# Shaping a minibinder for a Stenotrophomonas transcriptional regulator

Our target is a transcriptional regulator from Stenotrophomonas, possibly just one domain of it. The site is a largely hydrophobic patch of short helices and loops, with exposed backbone available for hydrogen bonds.

Target sequence: MITICDSPRMDALDRAVKAAGGVTSLATHLGVRQSAVSNWRSRGRVPPAMAIPIESVTGVSRHDLCPEIFGPFAGLAPVTKRDLLAKLGLSNDAHLAVVLGLPVDRVAAWEVDAAVPALPSVLALLGPAVGAPSPCVDTDPDVGRIGPVDTA

Starting binder, 90 residues: DDDDDDDDEDEDEREIMRALKRYLGPEEFRIIKRQIRNILKLLRSGELSKESRRRLYEFLRRQLRRIFAGNRREFRRVMRIFFRYIRRRQ

Predicted complex (target, then binder):
Amino acid sequence: MITICDSPRMDALDRAVKAAGGVTSLATHLGVRQSAVSNWRSRGRVPPAMAIPIESVTGVSRHDLCPEIFGPFAGLAPVTKRDLLAKLGLSNDAHLAVVLGLPVDRVAAWEVDAAVPALPSVLALLGPAVGAPSPCVDTDPDVGRIGPVDTA
Amino acid sequence: DDDDDDDDEDEDEREIMRALKRYLGPEEFRIIKRQIRNILKLLRSGELSKESRRRLYEFLRRQLRRIFAGNRREFRRVMRIFFRYIRRRQ
């Protein structure tokens, strides 16, 4: 009996690595560096942009890889096409398709009141930040350094 | 100066993307870069009604404000470049 290795589904990424034949092999198929895959394993998180490519290569579901982004339902986002049009201020499917980078015919086929596929471009419109990355840009110096004070 | 007149447009787009890359992590930048480029292209296309263009521009402005939240000066600079880029499509 395994001790609880904390079995969330973080082993979804481990399954993907195994299915691809190793970290190096997965990285090669994805076109990224091995260190990127190793970092994902270390954090237990896959970038949302990588979930679909990883699924394509390995068969491991993007919902298992990034449940916070893709939700528990395979393939569907938590919004309708009507919601996306309204959020963007658009009135037709051709313009939505341009924003999403998808063929117009694919977007036109979505039912307007049905949930749309959980594509990376759709999910990025809904919530680009996964809380992890802070704006590294003001690493410096700081602003706060000027008063090394005790204040906060 | 081997460029066409379109070199200003490439330079503006390049500067916008450089600013985004500085404020986003690499994974976020890859996704958001494509979307912002597509939104810019649509805003320049002349295919949107006035109301749609205003709403889409406001959506873009809100996204950029989130990205540059810690640096108001850079936000203003990037917005000026965006405005020039969108307007220049004549």

At the outset, the binder's second helix lies against target V98, V99, S121 and L125, and its third against K87, L88, G89 and L125. The stretch between those helices meets target H95. Every structure and outcome here is computed, not measured, and may be mistaken. We compare each candidate with the best design so far, the incumbent.

## 1. Position 63

We begin with Q to F at position 63, in the binder's third helix, where the glutamine has no steady contact with the target.

The candidate is predicted to bind better and becomes the incumbent. F63 packs against target L125 and P128, probably giving those nonpolar side chains cover that glutamine could not. The binder also shifts, bringing its I32 onto target A124 and letting its Q35 hydrogen-bond to the backbone of target L100.

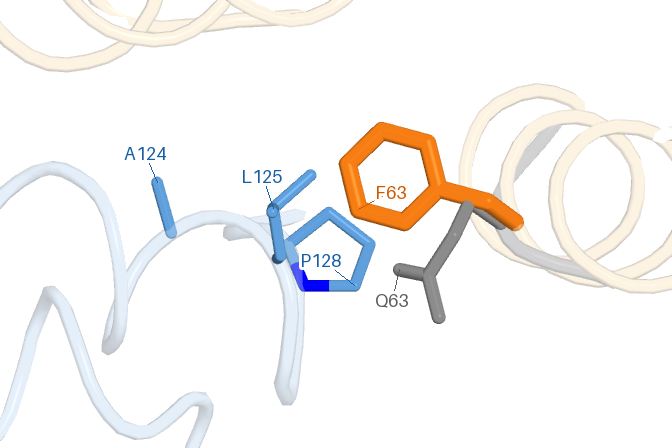
Q to F at position 63 near target A124, L125 and P128, with the old side chain gray, the new one orange and target residues blue. In every panel, a dashed line is a polar contact in that particular model; the text counts only contacts that most of the models share.

## 2. Position 32

Next is I to H at position 32, in the second helix. The isoleucine rests on target A124.

Computed binding holds about level, so the incumbent stays. Histidine also packs on A124, suggesting that this contact tolerates a more polar side chain. Some other contacts slip, including binder F63 on target L125.

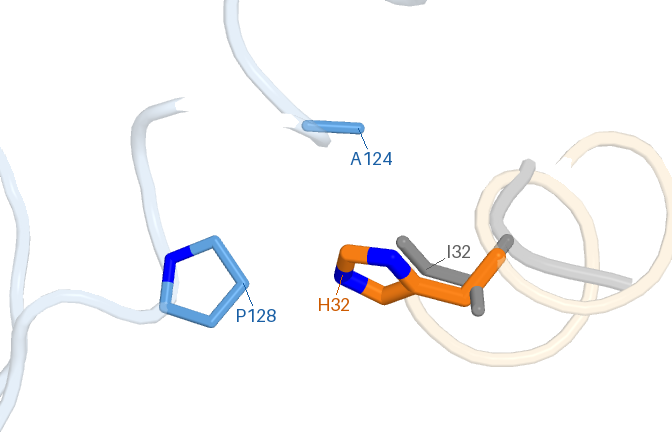
I to H at position 32, with target A124 and P128.

## 3. Positions 39 and 47

Here we pair I to L at position 39 with E to Q at position 47. The isoleucine packs on target V99, and the glutamate hydrogen-bonds to target H95.

This candidate ranks far worse and is dropped. No reliable pose emerges, so we have no new contacts to read. Altered branching or the lost charge could be responsible, but we cannot separate them.

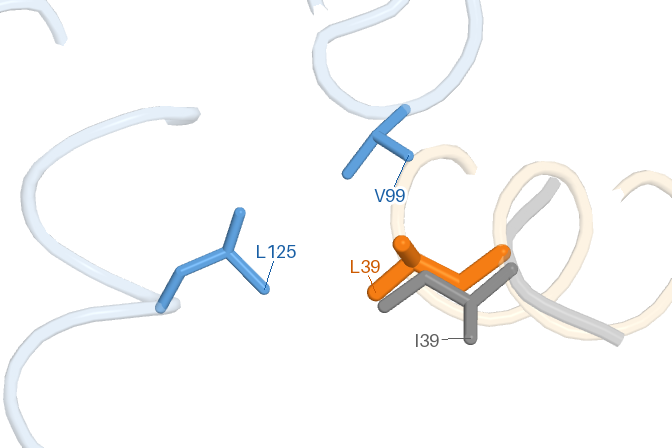
I to L at position 39, with target V99 and L125.

## 4. Position 55

Now take R to E at position 55, where the third helix's arginine lies against target G89.

The mutation is predicted to diminish binding, and we keep arginine. Glutamate still touches G89, but the pose moves and binder Q35 loses its bond to the target L100 backbone. Arginine's length or positive charge may suit this spot.

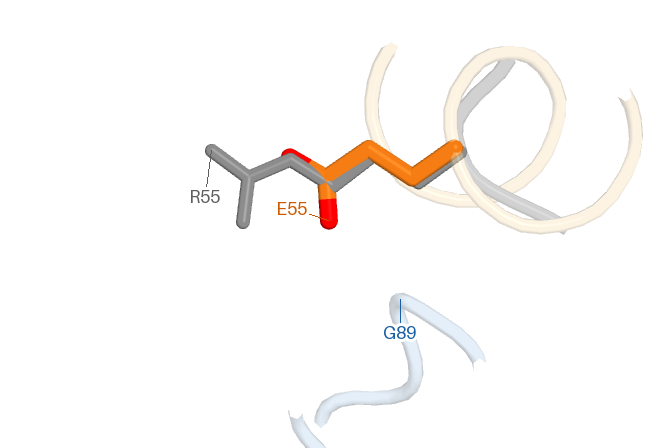
R to E at position 55, beside target G89.

## 5. Position 24

Consider L to A at position 24, a binder loop residue with no lasting hold on the target.

The ranking is essentially unchanged, and the incumbent remains. Alanine makes no steady contact either. The bond from binder Q35 to target L100 disappears here too, so its loss alone probably does not explain the previous result.

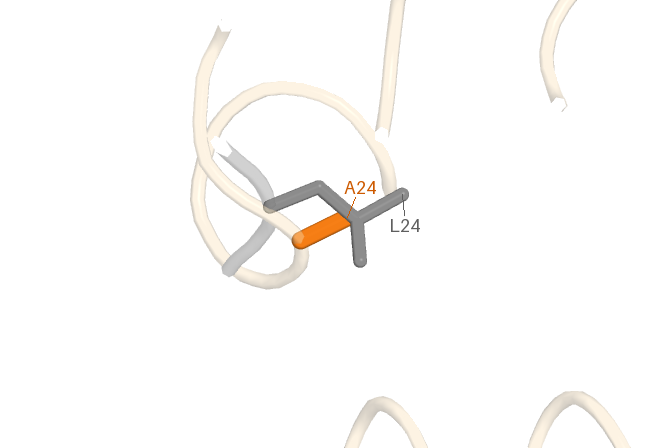
L to A at position 24, with no target residue close enough to draw.

## 6. Positions 32 and 83

We return to I to H at position 32, adding F to R at position 83. The isoleucine touches target A124, while the phenylalanine, in the fourth helix, has no steady target contact.

Computed binding goes up, and both mutations carry forward. H32 packs on A124 and hydrogen-bonds to its backbone. Binder N38 gains a bond to the target V99 backbone, while binder E47 loses its bond to target H95. Since H32 alone was neutral, R83 appears to matter, by itself or in combination. It makes no steady contact, so its effect is presumably indirect.

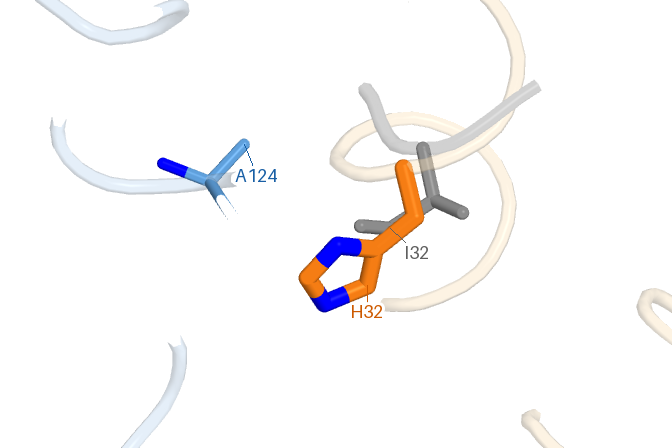
I to H at position 32, beside target A124.

## 7. Position 65

What about R to W at position 65? This arginine in the third helix does not consistently touch the target.

The candidate is predicted to bind far worse and is set aside. Tryptophan finds no stable contact. As the pose shifts, binder H32 and N38 lose their bonds to the target A124 and V99 backbones, although other bonds form. Perhaps arginine supports the binder's helix or charge balance.

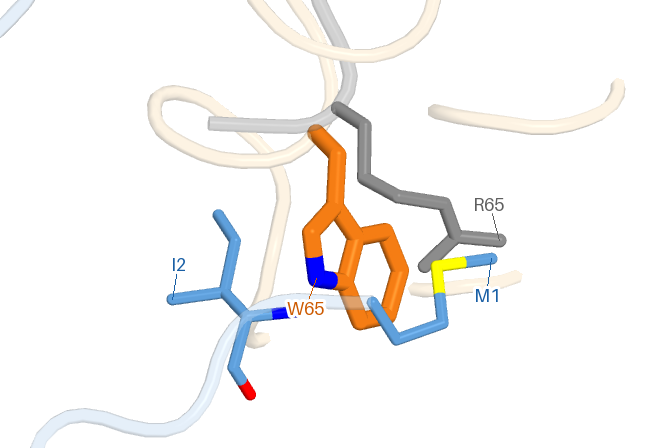
R to W at position 65, with target M1 and I2.

## 8. Position 52

This candidate has S to E at position 52. The serine, early in the third helix, hydrogen-bonds to the backbone of target G89.

Predicted binding barely moves, so serine stays. The longer glutamate bonds instead to target S91, at both backbone and side chain. That looks like an even trade along the same target loop.

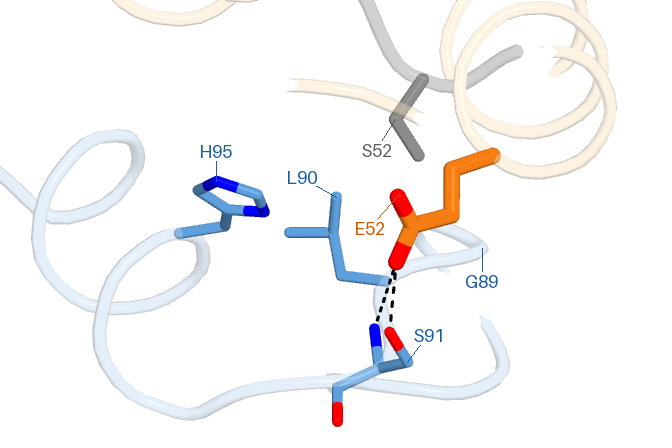
S to E at position 52, with target G89, L90, S91 and H95.

## 9. Positions 35, 39 and 63

We combine Q to L at position 35, I to M at position 39 and F to L at position 63. The glutamine packs on target S121 and L125, the isoleucine on V99 and the phenylalanine on L125.

The result ranks about the same, leaving the incumbent in place. L35 extends its packing to target V99 and L100, and M39 keeps V99, but L63 loses steady contact. A gain at 35 may offset a loss at 63, though neither is isolated.

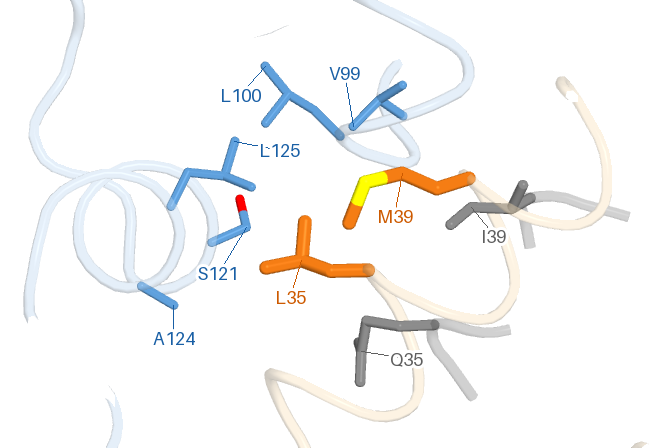
Q to L at position 35 and I to M at position 39, with target V99, L100, S121, A124 and L125.

## 10. Position 55

We try R to S at position 55, again replacing the arginine against target G89.

Computed binding goes down, and the arginine stays. Serine only grazes target L88 and G89. Together with the glutamate result, this suggests a preference for a long, positive side chain, although no salt bridge is evident.

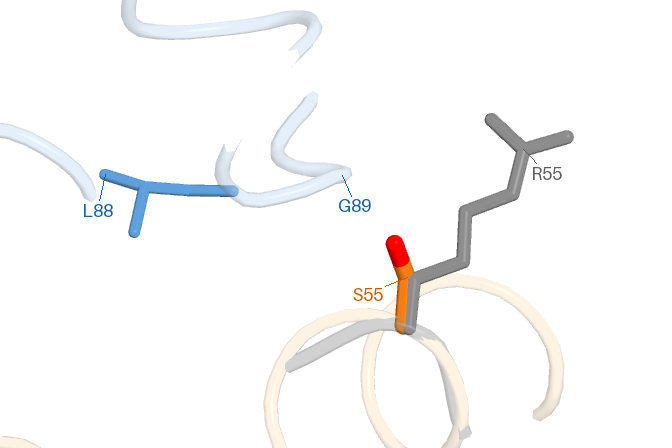
R to S at position 55, with target L88 and G89.

## 11. Position 61

Next comes R to V at position 61, another third-helix arginine without a steady target partner.

This ranks far worse and is discarded. Valine has no partner either, yet the binder shifts, with H32 losing its bond to target A124 and N38 losing hold of target V99. Removing a charged, helix-friendly residue may unsettle this helix, but the contacts do not establish why.

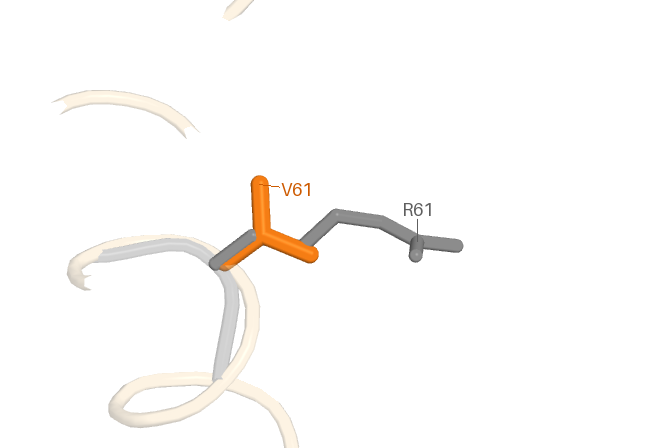
R to V at position 61, with no target residue close enough to draw.

## 12. Positions 7, 20 and 39

Here the mutations are D to A at position 7, L to M at position 20 and I to M at position 39. The first two sit in the first helix without steady target contacts, and the isoleucine touches target V99.

Together they are predicted to diminish binding sharply, so none is kept. M39 still packs on V99, and A7 and M20 gain no partners. The pose moves, but the contacts leave the drop unexplained.

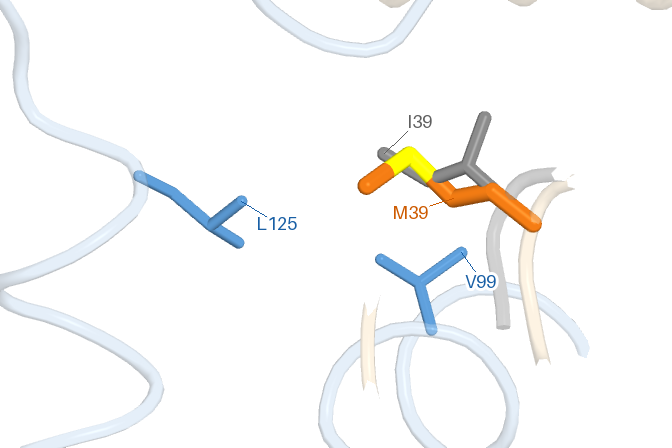
I to M at position 39, with target V99 and L125.

## 13. Positions 61, 63 and 65

Along the third helix, we make R to Y at position 61, F to Y at position 63 and R to L at position 65. Only the phenylalanine has a steady contact, with target L125.

The candidate is predicted to bind worse, and the incumbent stands. Y61 reaches target D140, Y63 trades L125 for A124, and L65 has no steady partner. Losing the arginines may contribute, consistent with their single replacements, but so may the added hydroxyl at 63.

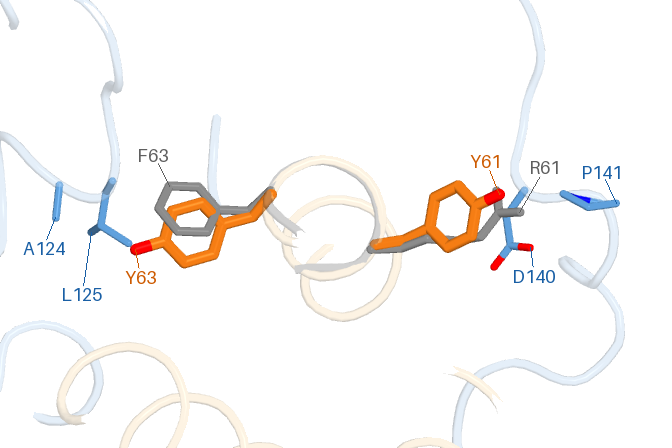
F to Y at position 63 and R to Y at position 61, with target A124, L125, D140 and P141.

## 14. Positions 33, 35 and 52

Now we join K to S at position 33, Q to L at position 35 and S to E at position 52. The lysine has no steady contact, the glutamine packs on target S121 and L125, and the serine bonds to the target G89 backbone.

This set is predicted to boost binding and becomes the incumbent. L35 adds packing on target V99, E52 bonds to target S91, and S33 stays free. Binder H32 moves from target A124 to P128 and A129, while binder L42 gains target L90 and binder I67 forms a backbone-to-backbone bond with target G131. Leucine plausibly suits its greasy surroundings better than glutamine, but the credit belongs to the set.

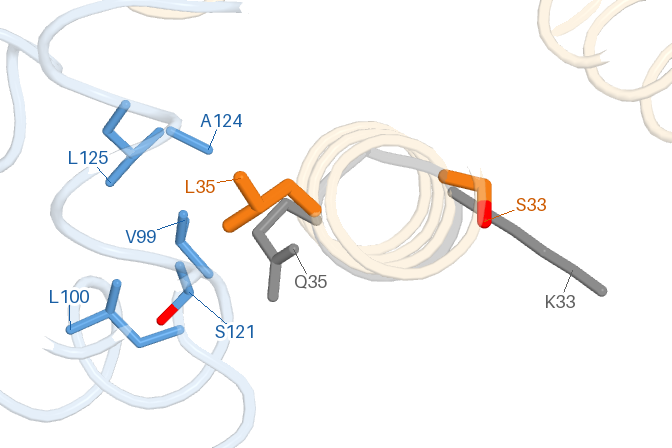
Q to L at position 35 and K to S at position 33, with target V99, L100, S121, A124 and L125.

## 15. Positions 20 and 70

We pair L to M at position 20 with G to R at position 70, in a binder loop. Neither original residue steadily touches the target.

The pair ranks worse and is not adopted. Neither new side chain finds a partner, and binder E28 and H32 lose their hold on the target's P128–A129 stretch. Methionine may disturb internal packing, or the loop may need glycine's flexibility.

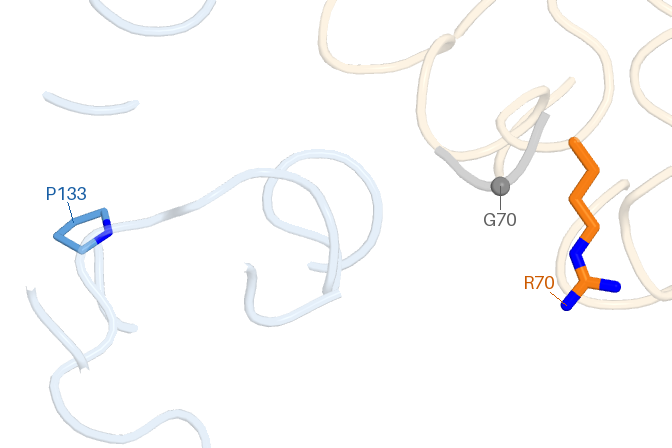
G to R at position 70, near target P133.

## What this target wants

The best design is candidate 14, which ranks far better than the start. It carries H32, S33, L35, E52, F63 and R83.

Final binder: DDDDDDDDEDEDEREIMRALKRYLGPEEFRIHSRLIRNILKLLRSGELSKEERRRLYEFLRRFLRRIFAGNRREFRRVMRIFRRYIRRRQ

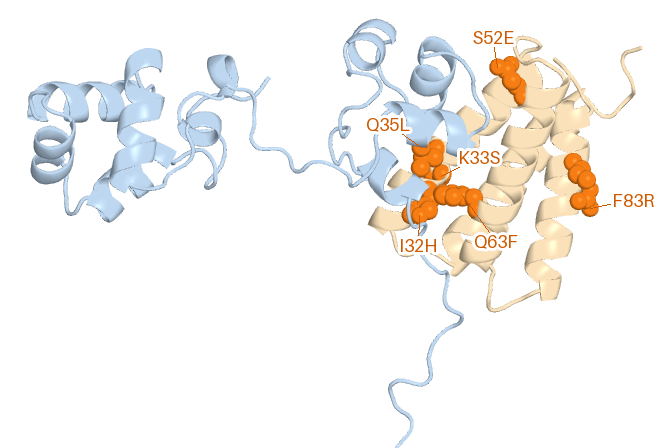
The final complex, with the target pale blue, the binder pale orange and side chains that differ from the start as orange spheres.

The predictions favor a hydrophobic center. Binder L35, I39 and L42 cover the region around target V98 and V99, while L56 and F59 cover target L88. The clearest single gain is phenylalanine at 63, against target L125 and P128.

Around that center, the favored design places hydrogen-bonding side chains. Binder H32 meets the target A129 backbone, N38 the V98 and V99 backbone, and E47 target H95. At 52, either serine or glutamate serves the target's G89–S91 loop.

The predictions argue against glutamate or serine in place of binder R55, and against hydrophobic replacements for R61 and R65. Methionine at 20, and leucine at 39 with glutamine at 47, also warrant caution, though these appear only in combinations. Even residues with no steady target contact can strongly affect computed binding.